# Side-chain swaps in a minibinder against a Luteibacter cysteine hydrolase family protein

The target is a cysteine hydrolase family protein from Luteibacter.

Target sequence: MSQTQDRPALLILDVFNTFDFPGGDALYRHALPAVDRIRRLRERFHRKRLPVIFVNDLLGHWEYGFDQLVDHVAASGPHGMSMVRALKPDERDLRLLKPRHSAFFETALPSLLHHLETRQIVVTGIAGDSCVLCTVLDAYVRGFEAIVPTDATASQTVERNDRVLAHLRETCAVRTPASADVLPD

Starting minibinder sequence: NKISDMSYILFQIALQFGIEFREKLPYKSKWLDLRIKKLKEAIENNDARRAQKFAKKLLEVIRKEERRLQ

All structures and outcomes here are computed rather than measured, with each effect judged by comparing predicted interfaces.

1. L10F is predicted to strengthen binding. In the binder's first helix, Leu10 rests against the target's Leu137 and Tyr140. Phe10 keeps these partners and also reaches Val141 and Thr171, which suggests that the larger ring covers this mostly nonpolar patch more fully. This mutant becomes the template, the best design so far and the basis for further swaps.

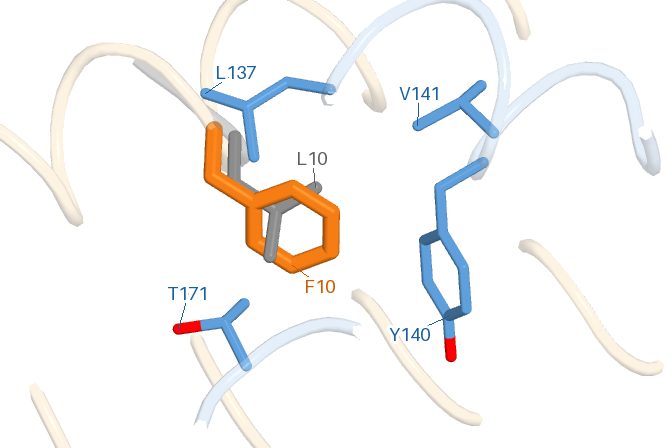
L10F, with the old side chain in gray, the new one in orange, and target residues Leu137, Tyr140, Val141 and Thr171 in blue. Here and below, any dashes link polar atoms that lie close in one sampled model; a bond that most other predictions lack is treated as absent in the text.

2. With M6I, the modelled interface deteriorates. Met6, in the binder's first helix, lies against the target's Leu133, Arg163, Val164 and His167. Ile6 retains only Leu133 and His167, and binder Phe10 loses touch with target Thr171. In this template, the shorter, branched side chain seems unable to match the reach of flexible methionine, and the swap is dropped.

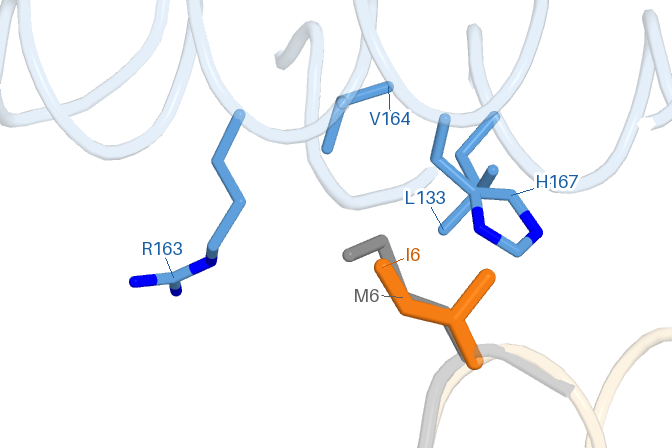
M6I beside target residues Leu133, Arg163, Val164 and His167.

3. M6L leaves predicted binding essentially unchanged. Leu6 gives up methionine's contact with target Leu133 but preserves those with Arg163, Val164 and His167. Leucine appears to be an adequate nonpolar substitute that brings no advantage, so the template keeps Met6.

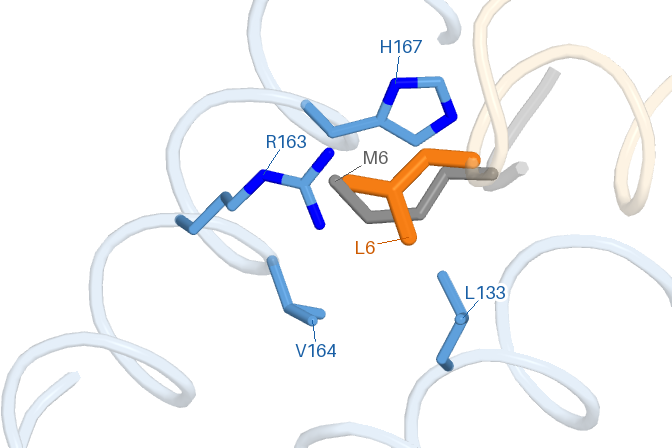
M6L with target residues Leu133, Arg163, Val164 and His167.

4. M6I+F10L+I13A+F17L is predicted to weaken binding greatly. In the template, binder Ile13 touches the target's Cys134, Leu137, Asp138 and Val141, while binder Phe17 meets Val141 and Arg142. The mutant cannot be placed reliably on the target, so its contacts are unknown. Shortening side chains along the first helix plausibly removes too much contact surface, though no single swap can be blamed. None is retained.

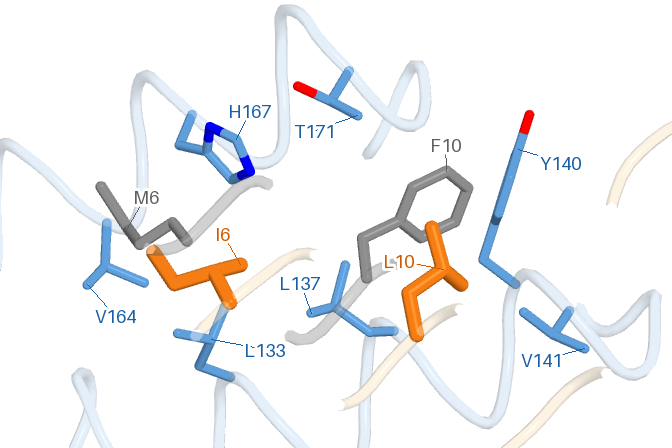
The F10L and M6I swaps, with target residues including Leu133, Leu137, Tyr140 and His167.

5. I13K improves the modelled interface. Lys13, in the binder's first helix, still lies against the target's Cys134, Leu137 and Asp138. It loses isoleucine's contact with Val141 but forms a salt bridge with Asp138. Lysine probably suits the site because its hydrocarbon stem preserves packing while its charged tip pairs with the acid. The swap enters the template.

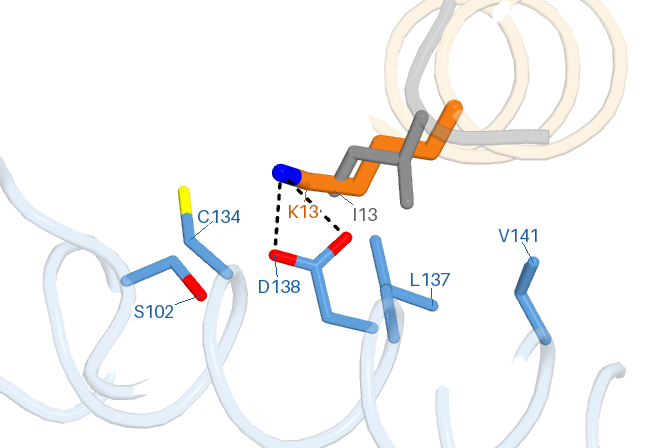
I13K among target residues Ser102, Cys134, Leu137, Asp138 and Val141.

6. K13E is predicted to diminish binding. The salt bridge disappears, and Glu13 touches only target Leu133. The binder also shifts: its Met6 leaves the target's Leu133, Val164 and His167 and picks up Arg160, while its Ser7 settles against His167 and forms a hydrogen bond to it. Repulsion between the new glutamate and target Asp138 is a likely cause. Lys13 stays.

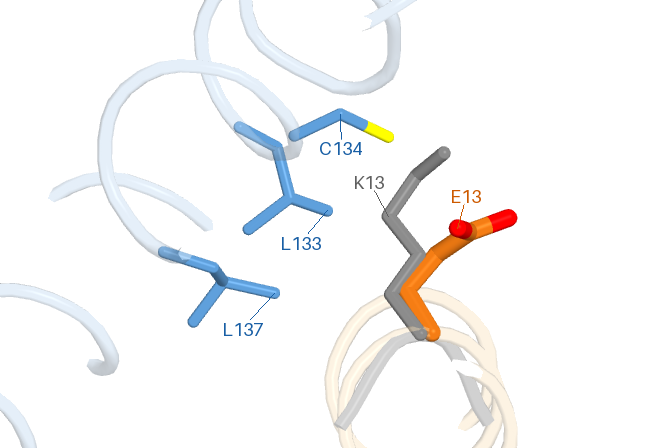
K13E near target Leu133, Cys134 and Leu137, with the old binder laid onto the new pose.

7. With R63Y, the modelled interface deteriorates sharply. Arg63, in the binder's third helix, forms hydrogen bonds to the backbone of the target's Tyr140 and Val141. Tyr63 bonds to the same residues and adds contact with Gly143 in a target loop, so the contacts do not explain the loss. Arginine's positive charge may suit the backbone carbonyls at the end of this target helix, but that is conjecture. The template is unchanged.

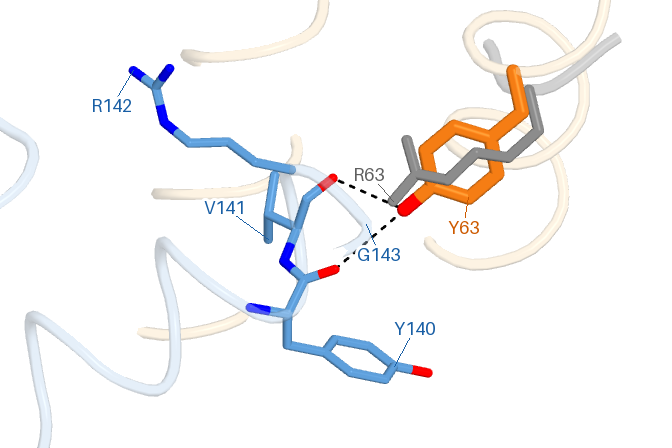
R63Y alongside target residues Tyr140, Val141, Arg142 and Gly143.

8. M6L+F10Y+S29N+Q52F is predicted to weaken binding substantially. Binder Leu6 now touches only target Arg163. Binder Tyr10 keeps the target's Leu137 and Thr171 but loses Tyr140, Val141 and Cys172, which Phe10 reaches in the current template. Binder loop position 29 has no stable contact before or after, and Q52F, in the third helix, removes a glancing contact with target Thr171. Because M6L alone is neutral in an earlier template, a poorly accommodated tyrosine hydroxyl is one possible cause, but this mutant does not isolate it. The set is discarded.

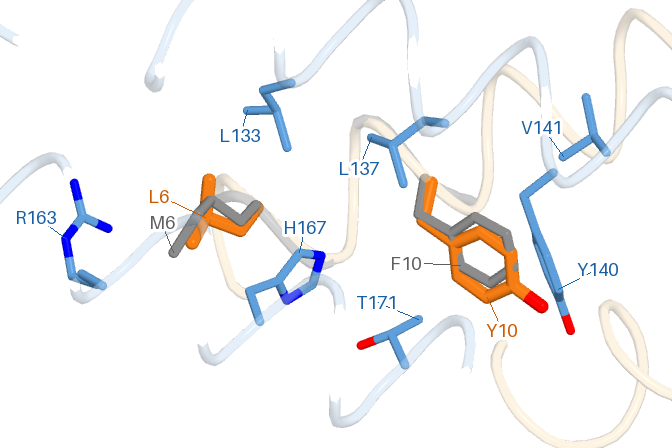
The F10Y and M6L swaps, with target residues including Leu137, Tyr140, Arg163 and Thr171.

9. For M6T+S7Y+F17W+R63N, the modelled interface deteriorates severely, and no dependable binding position emerges. Threonine shortens the nonpolar side chain at binder position 6, tyrosine replaces a serine that only grazes target His167, and tryptophan adds bulk beside target Val141 and Arg142. Asparagine may be too short for the backbone hydrogen bonds that binder Arg63 makes. Any of these could contribute, and the template stands.

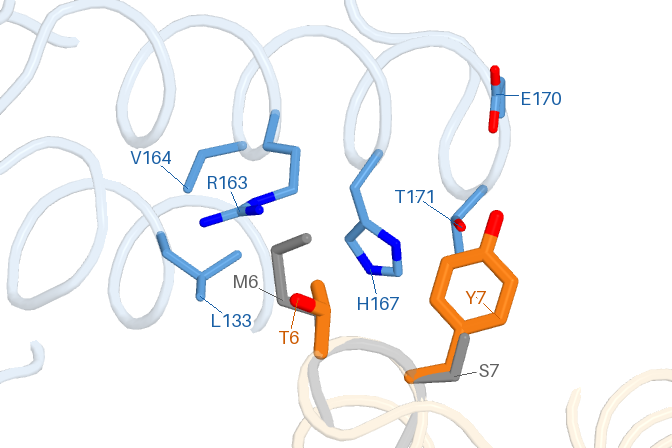
M6T and S7Y laid onto the earlier design's pose, near target residues including Leu133, Arg163 and His167.

10. F10I+K13E+F17L+R63Q is predicted to diminish binding greatly, leaving the binder's placement uncertain. The mutant removes the aromatic rings that meet target Val141, replaces the arginine that bonds to the target backbone, and repeats the charge reversal opposite target Asp138. K13E is already unfavorable alone, but the share of each swap here is unknown. None is carried forward.

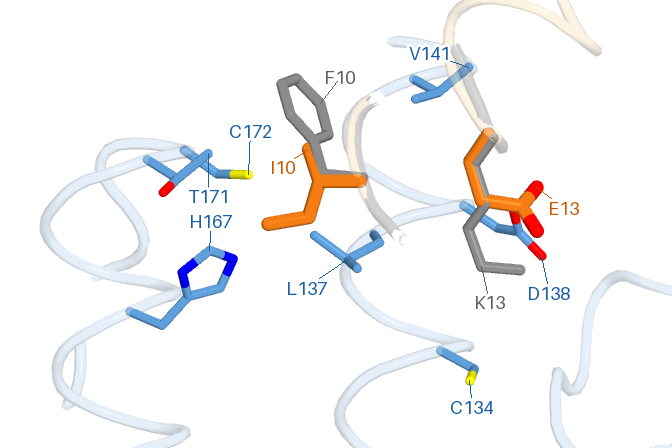
F10I and K13E laid onto the earlier design's pose, near target residues including Cys134, Leu137, Asp138 and Val141.

11. L59V makes the modelled interface deteriorate markedly. Like Leu59, Val59 in the binder's third helix sits against the target's Tyr140 and Val141, but binder Arg63 loses its hydrogen bond to the Val141 backbone. Leucine may therefore help hold this helix at a spacing that suits the arginine, which would explain how a conservative swap can cost so much. The template keeps Leu59.

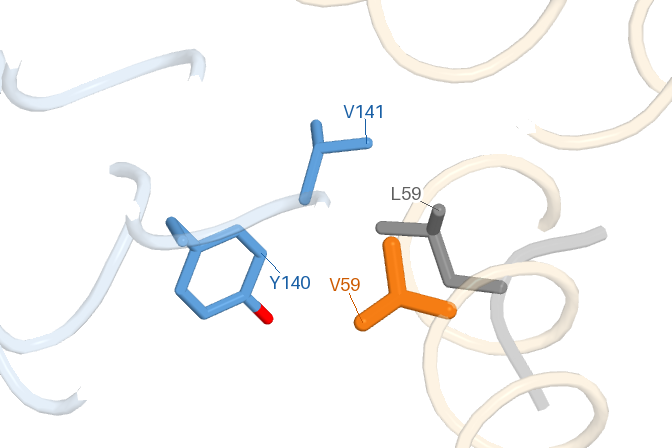
L59V next to target residues Tyr140 and Val141.

12. S7N+F10H+K13H+R63I is predicted to weaken binding severely. With no trustworthy arrangement of the complex, only the old contacts offer clues. Histidine is more polar than binder Phe10 and, being mostly uncharged, is a poor substitute for Lys13 opposite target Asp138. An isoleucine side chain cannot reproduce the hydrogen bonds of binder Arg63, while S7N alters only a marginal contact with target His167. These effects cannot be separated, and the mutant is set aside.

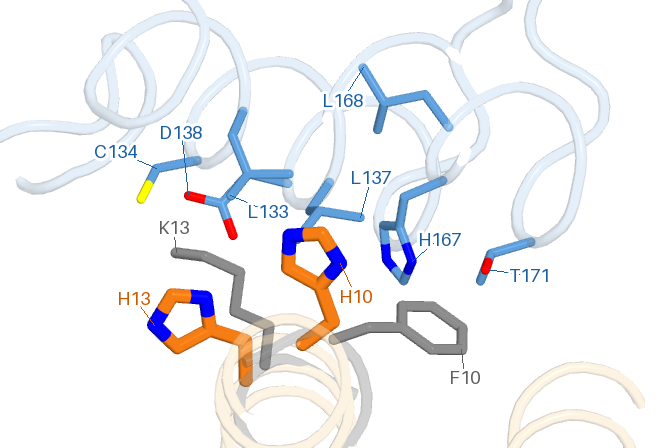
F10H and K13H laid onto the earlier design's pose, near target residues including Cys134, Leu137, Asp138 and Thr171.

13. With L59Y, the modelled interface deteriorates greatly. Leu59 fits against the target's Tyr140 and Val141, whereas the tyrosine mutant has no well-defined position on the target. The ring may be too large for the space. Since the smaller valine also fares badly, this binder position seems to depend on leucine's particular size and shape, and it remains leucine.

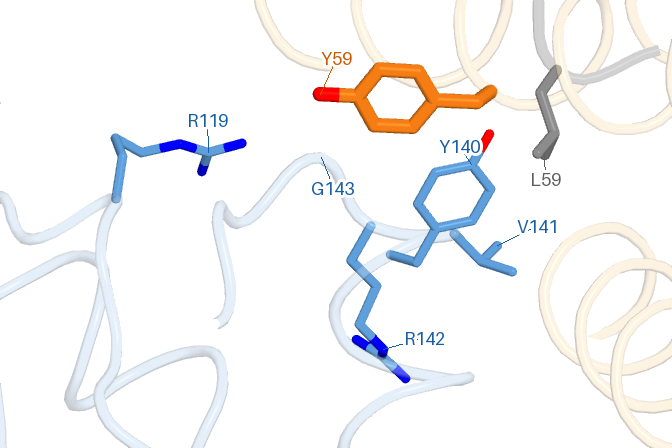
L59Y with target residues Arg119, Tyr140, Val141, Arg142 and Gly143.

14. S4D+M6I+I9L+A55T is predicted to boost binding. Binder Ser4, a loop residue, has no lasting target contact, but Asp4 forms a hydrogen bond to target His167. In the first helix, Leu9 keeps the contact of Ile9 with target Leu137 and adds Leu133. Binder Ile6 now matches methionine in reaching the target's Leu133, Arg163, Val164 and His167, while position 55, in the third helix, still makes no stable contact. Unchanged binder residues also engage: Asp5 forms a salt bridge with target Arg163, and Ser7 a hydrogen bond to His167. The gain may come from closer seating of the binder's N-terminal end, though no swap can be credited individually. The contrast with M6I alone suggests that isoleucine's fit depends on its surroundings. The whole set passes into the template.

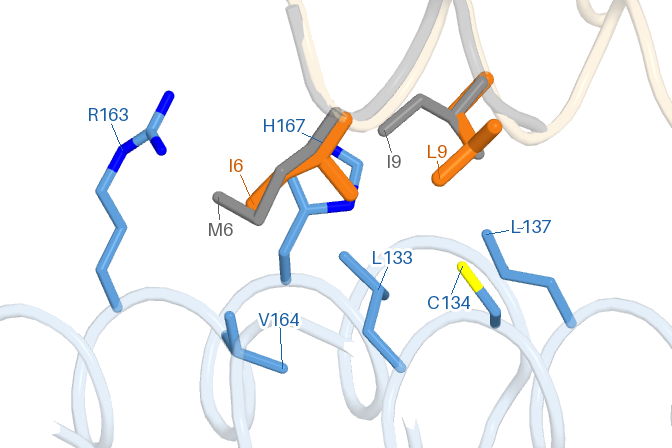
The M6I and I9L swaps, with target residues Leu133, Cys134, Leu137, Arg163, Val164 and His167.

15. K13R is predicted to weaken binding. Arg13 touches the target's Cys134, Leu137 and Asp138 and forms the salt bridge with Asp138, just as Lys13 does, so the contacts leave the difference unexplained. The broader guanidinium group may fit less comfortably than lysine's compact amine. Lys13 is retained.

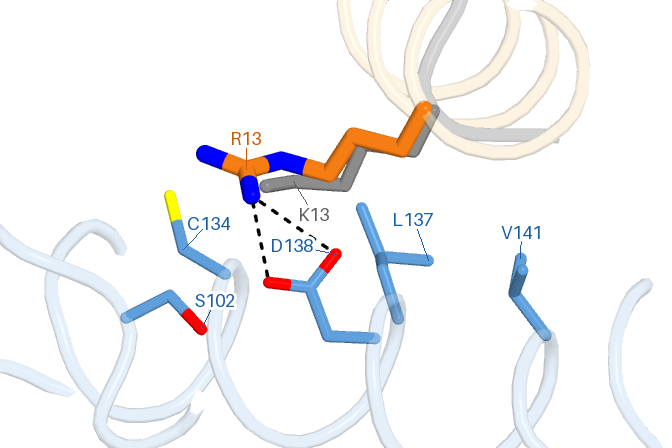
K13R among target residues Ser102, Cys134, Leu137, Asp138 and Val141.

The best design overall is mutant 14, which differs from the start by S4D+M6I+I9L+L10F+I13K+A55T. Its interface is modelled with confidence, and its predicted binding is far stronger than that of the starting design.

Final sequence: NKIDDISYLFFQKALQFGIEFREKLPYKSKWLDLRIKKLKEAIENNDARRAQKFTKKLLEVIRKEERRLQ

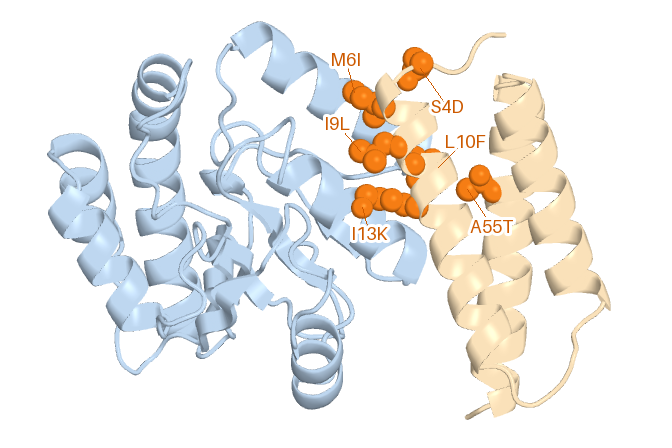
The final complex, with the target in pale blue, the binder in pale orange and the side chains that differ from the start as orange spheres.

Against this target, the predictions favor a first helix with a largely nonpolar face and a well-placed positive charge. Binder position 10 does better with phenylalanine than leucine over the target's Leu137, Tyr140 and Val141. Position 13 does best with lysine opposite target Asp138, ahead of isoleucine, arginine and glutamate. Aliphatic side chains at binder positions 6 and 9 cover the region around the target's Leu133, Leu137 and Val164, with the choice at position 6 apparently depending on context. Binder Phe17 covers target Val141 and Arg142, although it is never varied alone.

At one edge, the favored design has polar binder residues Asp4, Asp5 and Ser7 paired with the target's His167 and Arg163, an arrangement supported only as part of a combined change. In the binder's third helix, the predictions strongly favor Leu59 against target Tyr140 and Val141, with Arg63 bonding to their backbone. They disfavor an acid facing target Asp138, a smaller or bulkier residue at binder position 59, the loss of Arg63, and the simultaneous trimming of several side chains on the contact face.